# Fitting a helical minibinder to SwrAA

A protein surface that mixes oily and charged side chains poses a problem in chemistry. A binder gains by covering the oily groups, but any charged group it covers loses contact with water and needs a suitable partner in exchange. The site considered here, on the swarming motility protein SwrAA from Bacillus, was such a surface, with phenylalanines, leucines and a tryptophan lying among lysines and glutamates.

Target sequence: MSKRASALRKERFEDLFHQFKAVDQESNLSNTKIFIGIQQFCLYIANYTSIKEISSIDEQTVEEFFSYLIKEQKRLGVNLTDIKRTILAIQDFTNISSMNYLFDFSLNNTSLWTNLQSSSRF

The starting binder, 65 residues long: LEGLPEETLEAMREKVEEKAREAIRMIRAGGPKEAEGKRLLDEAHVMYVYLNLLIKRARERAAAQ

Folding the sequences together gives this model.
Amino acid sequence: MSKRASALRKERFEDLFHQFKAVDQESNLSNTKIFIGIQQFCLYIANYTSIKEISSIDEQTVEEFFSYLIKEQKRLGVNLTDIKRTILAIQDFTNISSMNYLFDFSLNNTSLWTNLQSSSRF
Amino acid sequence: LEGLPEETLEAMREKVEEKAREAIRMIRAGGPKEAEGKRLLDEAHVMYVYLNLLIKRARERAAAQ
Repeated sequence: MSKRASALRKERFEDLFHQFKAVDQESNLSNTKIFIGIQQFCLYIANYTSIKEISSIDEQTVEEFFSYLIKEQKRLGVNLTDIKRTILAIQDFTNISSMNYLFDFSLNNTSLWTNLQSSSRF
Repeated sequence: LEGLPEETLEAMREKVEEKAREAIRMIRAGGPKEAEGKRLLDEAHVMYVYLNLLIKRARERAAAQ
């Protein structure tokens, strides 16, 4: 009997999540909300990509996952703050530095927030 | 939202910037509005990034034609 497709996805999920735990030097996964977010990412990778190692995760993968979370908010029970937290955590784990300001979610993007804070409407 | 014209997405991004300014005013006012302002600013930031992604995709579609 061949292995069921769902069993193979579960094995890929568990292997991916183990890899995140293995590189978690700052104990970020002790935060329950980050833990859940990284699980959602591993499940996304197992279901929708052929990626097997976290070192193969690229910026496009994170962009597509971000779109997925936005589109699936109601089904997944995630709010926008949860999405921001998860994407920031993924960037930390994968060391994807954005050369594209589209993924600068941090409040350290001073040009964007400084301009907004300096608006005459304040 | 993903199929909207670039100009429509840019107009939506301007409205998100206005919401971000409102959230910042709430944070600066302090008191009971501060926590709500922080939540609204996070939401505006996520939507701003999403609209930038959609604008990027719209520009890519136009360039492929």

Every structure and every effect described here was computed, not measured. In the starting model, the binder's second helix made most of the contacts, while its first helix rested against the target's Leu116 and Phe122. A script chose the replacements, and each design was built on and compared with the baseline, the best design up to that point. All replacements were in the binder.

Design 1. D42N, Y48F and Y50F came together in the second helix. Asp42 had formed a salt bridge with the target's Lys84, Tyr48 had touched its Leu112, and Tyr50 had lain against its Phe66, Ser67 and Ile70. Predicted binding was about unchanged, and the baseline stayed. The binder shifted position, with Asn42 hydrogen bonding to the target's Thr81 and Lys84, Phe48 reaching Phe105 and Trp113, and Phe50 keeping the tyrosine's partners. Neither tyrosine hydroxyl seemed essential, though gains and losses could have cancelled.

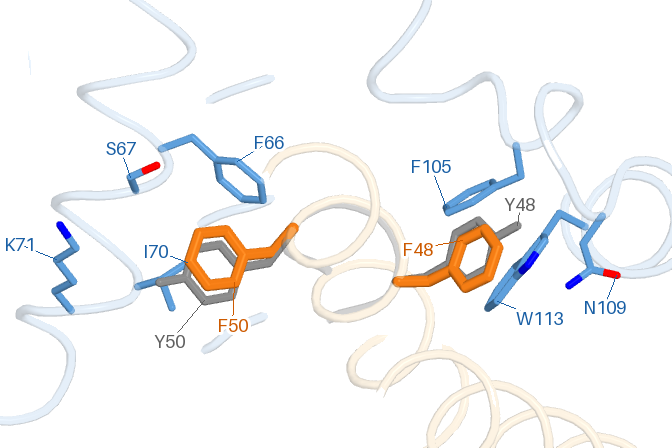
Y50F and Y48F near the target's Phe66, Ser67, Ile70, Phe105 and Trp113, with old side chains in gray, new ones in orange and target residues in blue. In every panel, a dashed line is a polar contact in that particular model; the text goes by what most predictions agree on, which may be fewer bonds.

Design 2. E18K reversed a charge in the first helix, where Glu18 had no lasting contact with the target. The replacement was predicted to be tolerated, without displacing the baseline. Lys18 found no partner either. Elsewhere, the binder's Asp42 gained a hydrogen bond to the target's Thr81 and its His45 touched Leu107, to no evident benefit.

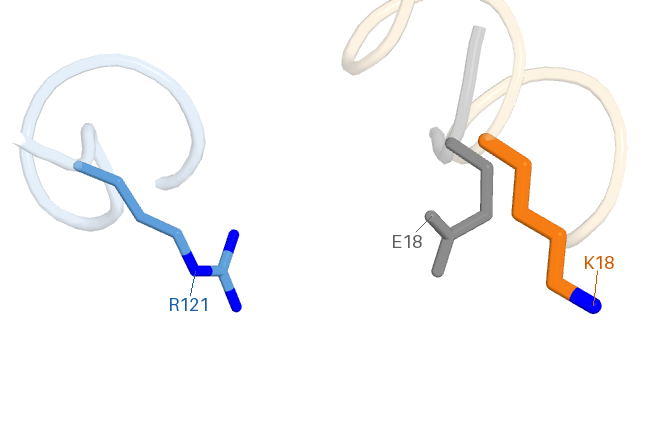
E18K with the target's Arg121.

Design 3. Y48F, this time alone, removed the hydroxyl from the ring that touched the target's Leu112. It came out level in the prediction and was not kept. Phe48 still touched Leu112, suggesting that this contact needed only the ring. The binder's Ala20 gained contact with the target's Trp113, while its His45 lost a hydrogen bond to the backbone of Phe105.

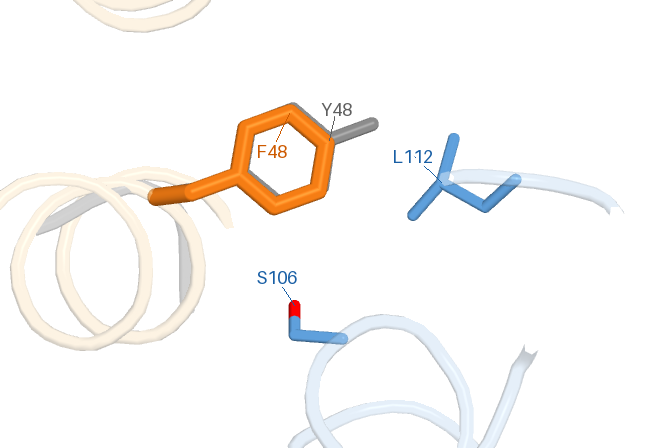
Y48F beside the target's Ser106 and Leu112.

Design 4. A20K and R28Y in the first helix were combined with K56T in the second. Ala20 had grazed the target's Trp113 and Leu116, Arg28 had rested on Phe122, and Lys56 had formed a salt bridge with Glu63. The set was predicted to impair binding severely and was dropped. No reliable placement of the binder emerged, so there were no new contacts to read. A long, charged lysine may have fitted poorly by the hydrophobic residues, and threonine could not supply the salt bridge, but the effects could not be separated.

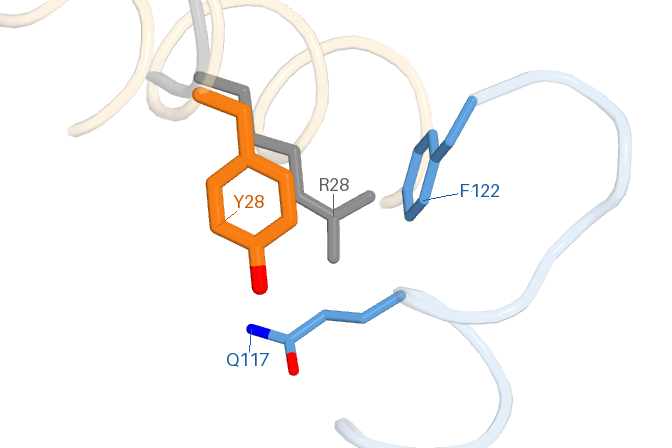
R28Y near the target's Gln117 and Phe122, with the variant laid onto the earlier design's pose.

Design 5. E18W put a large aromatic ring in place of the unpartnered Glu18 in the first helix. Expected affinity hardly moved, so the baseline stood. Trp18 made no persistent contact with the target. With glutamate, lysine and tryptophan all faring alike, this position appeared to lie outside the interface.

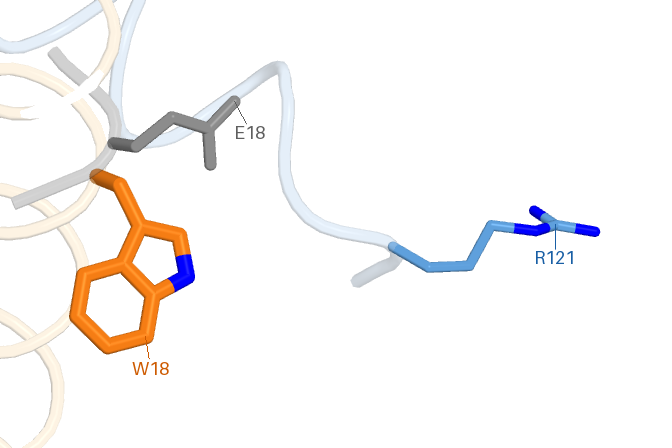
E18W with the target's Arg121.

Design 6. E43D shortened an acidic side chain in the second helix that had leaned against the target's Leu80. This design came out behind in the prediction and was set aside. Asp43 still touched Leu80, so the contacts did not explain the loss. Aspartate offers less hydrocarbon to a leucine and is less favorable in a helix than glutamate, and either might have mattered.

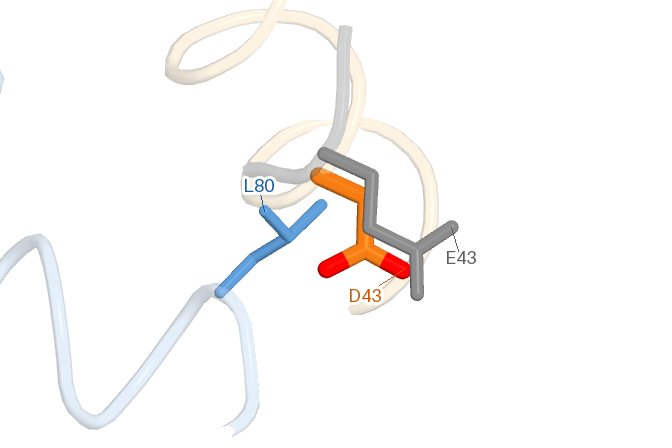
E43D next to the target's Leu80.

Design 7. H45Q exchanged a ring for a flexible amide in the second helix. His45 had hydrogen bonded to the backbone of the target's Phe105 and touched both that residue and Trp113. The replacement was predicted to improve binding, and this design became the baseline. Gln45 gave up Trp113, kept its interactions with Phe105, and added a hydrogen bond to Lys84. A glutamine amide can donate through its nitrogen while accepting through its oxygen, which probably suited a spot between the target's backbone and a lysine.

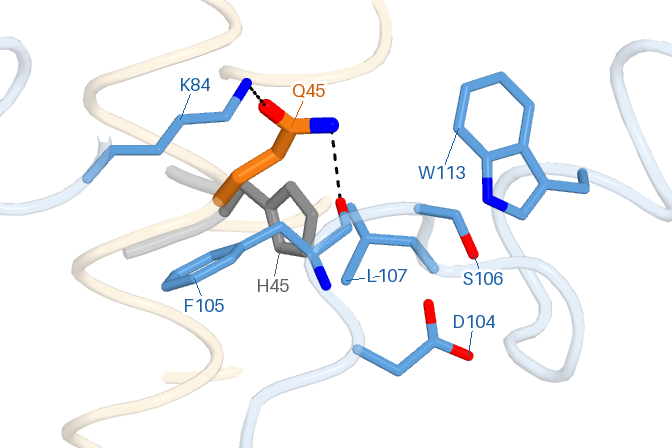
H45Q among the target's Lys84, Asp104, Phe105, Leu107 and Trp113.

Design 8. The next replacements were E17K, Q45E and V49I. In the baseline, Glu17 of the first helix only brushed the target's Leu112, Gln45 bridged Lys84 and the Phe105 backbone, and Val49 of the second helix sat against Phe66, Leu102 and Phe105. Together they were expected to reduce affinity sharply, and none was carried forward. The model could not settle on a bound arrangement. Q45E was a plausible suspect, since a carboxylate cannot donate a hydrogen bond and is costly to bury, but it was not tested alone.

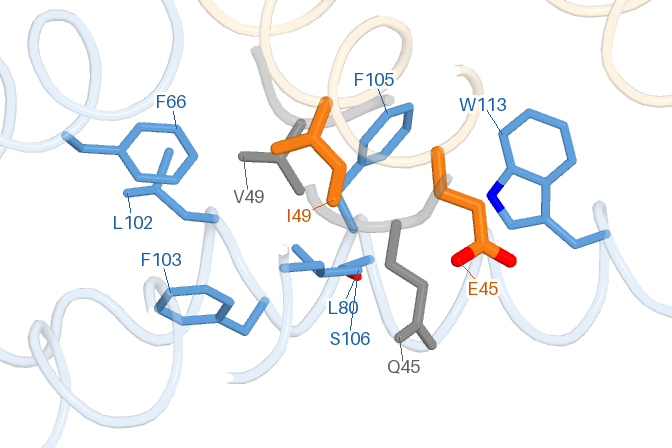
V49I and Q45E near the target's Phe66, Leu102, Phe103, Phe105 and Trp113.

Design 9. E2L, D42E and L53V altered widely spaced positions. Glu2, in the binder's opening loop, had a salt bridge with the target's Lys71. In the second helix, Asp42 had a hydrogen bond to Thr81 and a salt bridge with Lys84, and Leu53 touched Glu63 and Leu102. The combination fell far behind in the prediction and was discarded. Leu2 hardly reached Lys71, Glu42 kept the aspartate's interactions, and Val53 touched Glu63 and Phe66 but no longer Leu102. The lost salt bridge and the smaller side chain at 53 were the likelier causes, although neither was isolated.

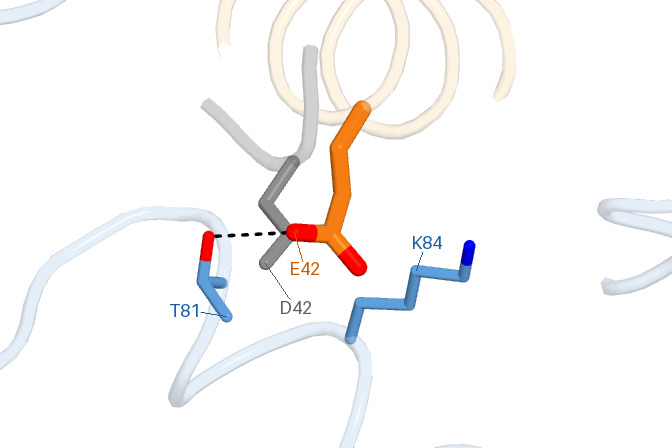
D42E with the target's Thr81 and Lys84.

Design 10. K38R swapped one positive side chain for another in the second helix, where Lys38 had no regular partner on the target. It made no clear difference to predicted binding, and design 7 remained the baseline. Arg38 also stayed clear of the target. The binder's Val49 and Leu53 both lost touch with the target's Leu102, apparently at little cost.

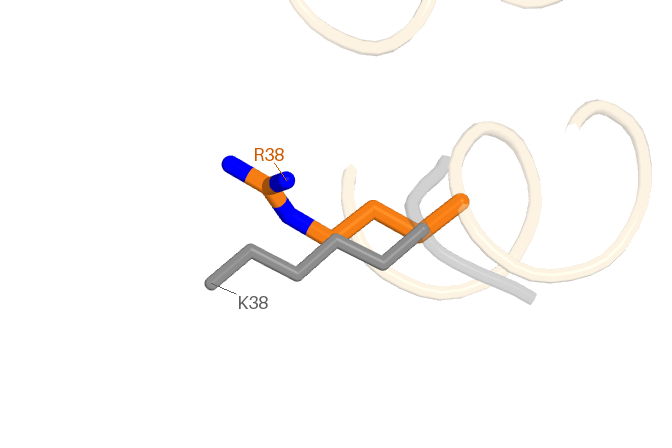
K38R, with no target residue close enough to be drawn.

Design 11. V46L enlarged a side chain in the second helix that had been nestled among the target's Phe66, Leu80 and Lys84. It was predicted to be highly damaging and was not retained. The binder no longer had a dependable position on the target. Leucine is longer than valine and branches farther from the backbone, so the likely reason was crowding in a space that valine already filled.

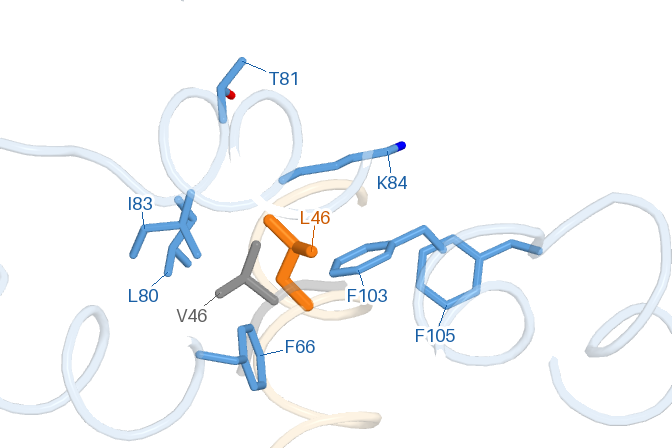
V46L surrounded by the target's Phe66, Leu80, Ile83, Lys84, Phe103 and Phe105.

Design 12. D42E, now alone, lengthened the acid that engaged the target's Thr81 and Lys84. The prediction rated it about even with the baseline, which stayed in place. Glu42 preserved both the hydrogen bond and the salt bridge, though the binder's Gln45 lost its bond to the Phe105 backbone and its Glu2 lay less closely against Lys71. Position 42 seemed to accept either acid, which pointed further toward E2L or L53V as the trouble in design 9.

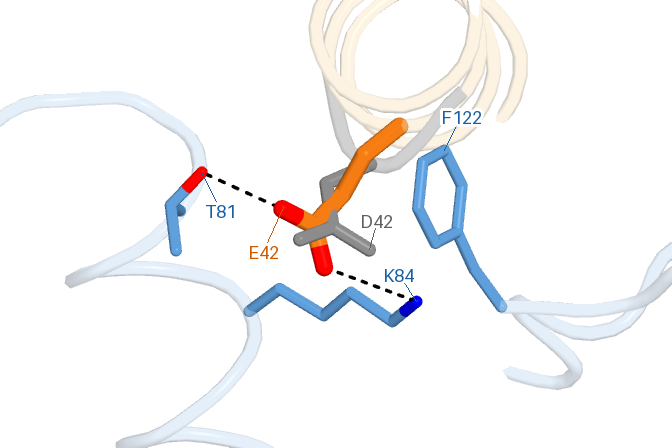
D42E with the target's Thr81, Lys84 and Phe122.

Design 13. L53I changed the shape, but not the size, of the residue touching the target's Glu63 and Leu102. Affinity was expected to fall, and the leucine was retained. Ile53 kept Glu63 and traded Leu102 for Phe66, as valine had, while the binder's Glu17 picked up Leu116. Branching next to the backbone may have fitted less well here. Losing Leu102 was probably not the whole explanation, since design 10 had lost that contact too.

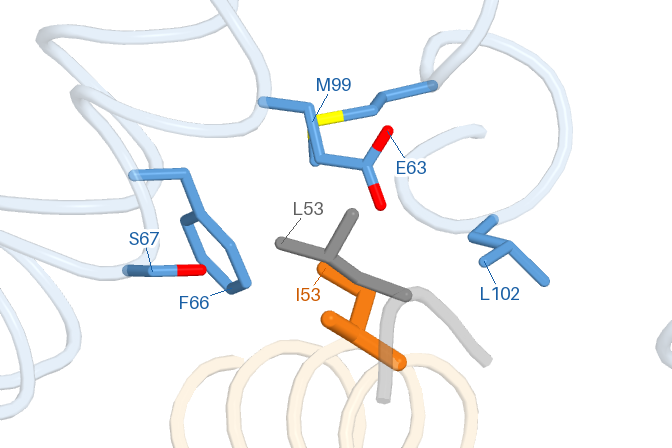
L53I near the target's Glu63, Phe66, Ser67 and Leu102.

Design 14. L53Y put an aromatic ring at the same position, where leucine met the target's Glu63 and Leu102. The replacement was predicted to impair binding and went no further. Tyr53 touched Glu63 and Ser67 and left Leu102. The binder's Arg57 lost its hydrogen bond to that same Ser67, while its Val46 gained contact with Phe105. The ring may have intruded on the arginine's space, and the variants at 53 together suggested a preference for leucine's particular shape.

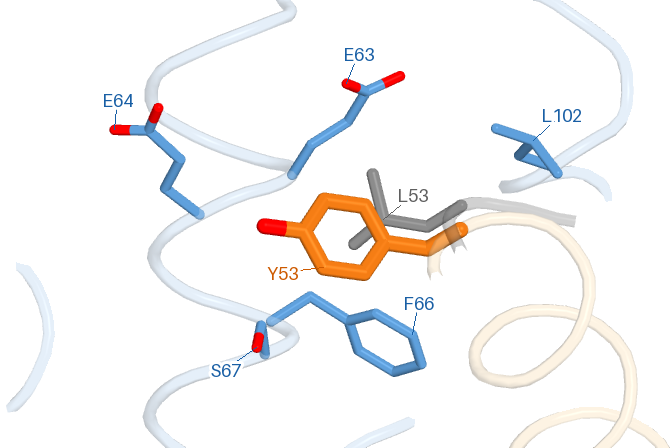
L53Y near the target's Glu63, Glu64, Ser67 and Leu102.

Design 15. K56R kept the positive charge on the second-helix residue that formed a salt bridge with the target's Glu63. It came out ahead in the prediction and took over as the baseline, carrying Gln45 with it. Arg56 made the same salt bridge, so no new partner accounted for the gain. Arginine reaches farther than lysine, and its flat guanidinium group can meet both oxygens of a carboxylate, which may have given a better pairing.

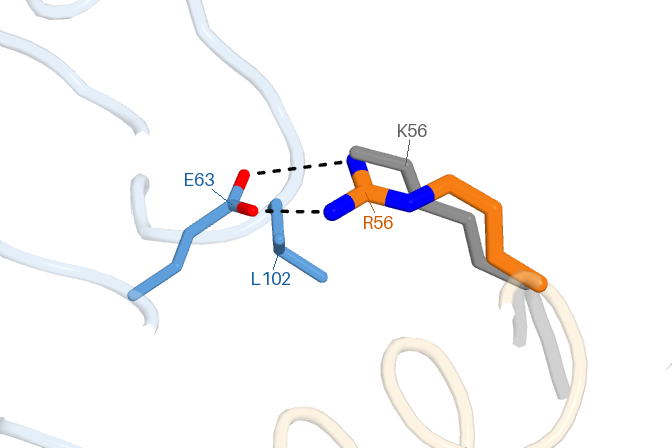
K56R with the target's Glu63 and Leu102.

Design 16. K38R, Y48F and V49I were made together in the second helix. In this baseline, neither Lys38 nor Tyr48 held a consistent contact, while Val49 lay against the target's Phe66, Leu102, Phe103 and Phe105. The set was predicted to be advantageous and became the new baseline. Arg38 remained unpartnered, Phe48 touched the target's Trp113, and Ile49 kept the valine's neighbors. Isoleucine's extra carbon may have filled that hydrophobic patch better, and the new aromatic contact may have helped. K38R and Y48F had each been neutral on earlier baselines, but V49I was never tested alone, so the credit belonged to the set. The result also made V49I a less likely culprit in design 8.

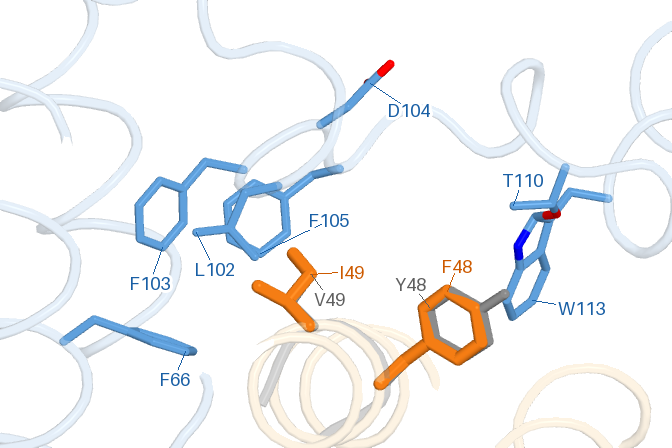
V49I and Y48F near the target's Phe66, Leu102, Phe103, Phe105 and Trp113.

Design 17. R56M substituted a long, uncharged side chain for the arginine paired with the target's Glu63. A large drop in affinity was predicted, and the baseline was left as it was. Met56 made no stable contact with the target. Length alone was apparently not enough, and the likely need for a positive charge here also fitted the result with K56T in design 4.

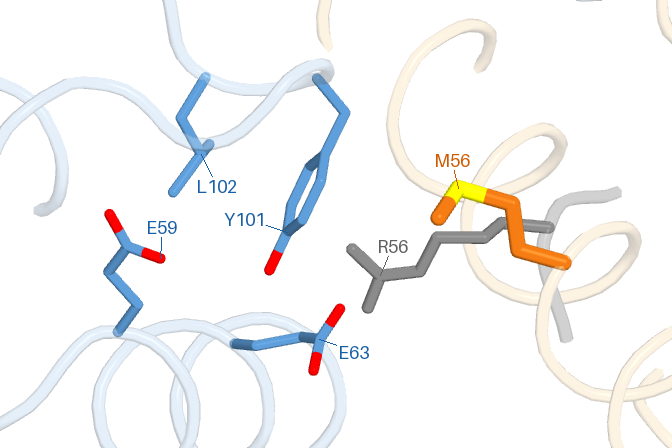
R56M near the target's Glu59, Glu63 and Leu102.

The best design overall was design 16, which carried K38R, H45Q, Y48F, V49I and K56R. It came out far ahead of the starting binder in the prediction, with a confidently modelled interface.

Its sequence: LEGLPEETLEAMREKVEEKAREAIRMIRAGGPKEAEGRRLLDEAQVMFIYLNLLIRRARERAAAQ

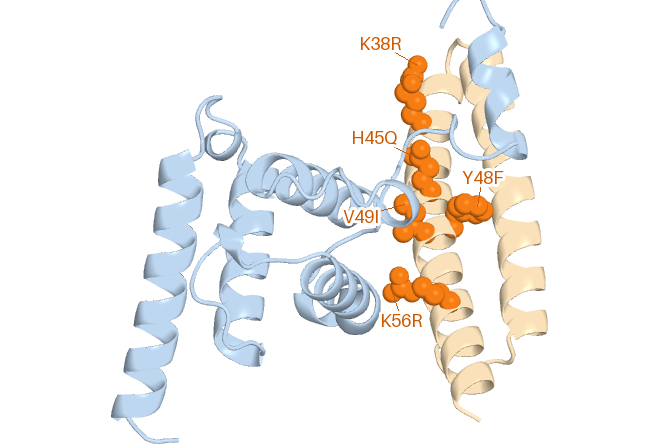
The final complex, with the target in pale blue, the binder in pale orange and the side chains that differ from the start as orange spheres.

For this target, the predictions favored a helix with closely fitted hydrophobic side chains at its center. That meant valine at binder position 46 against the target's Phe66, Leu80 and Lys84, isoleucine at 49 against Phe66, Leu102, Phe103 and Phe105, and leucine at 53 by Glu63 and Leu102. Aromatic rings served at 48, beside Trp113, and at 50, beside Phe66 and Ile70, although the support for Phe48 and Ile49 came from a combined change.

Around that center, the predictions favored matched polar partners: glutamine at 45 for the target's Lys84 and Phe105 backbone, either acid at 42 for Thr81 and Lys84, and arginine at 56 for Glu63. The binder's Glu2 and Arg57 also formed salt bridges, with Lys71 and Glu64, though neither was varied alone. Positions 18 and 38 were indifferent to the replacements tried. The changes to avoid, by these predictions, were enlarging Val46 to leucine, shortening Glu43, putting a beta-branched or aromatic residue at 53, and removing the positive charge at 56.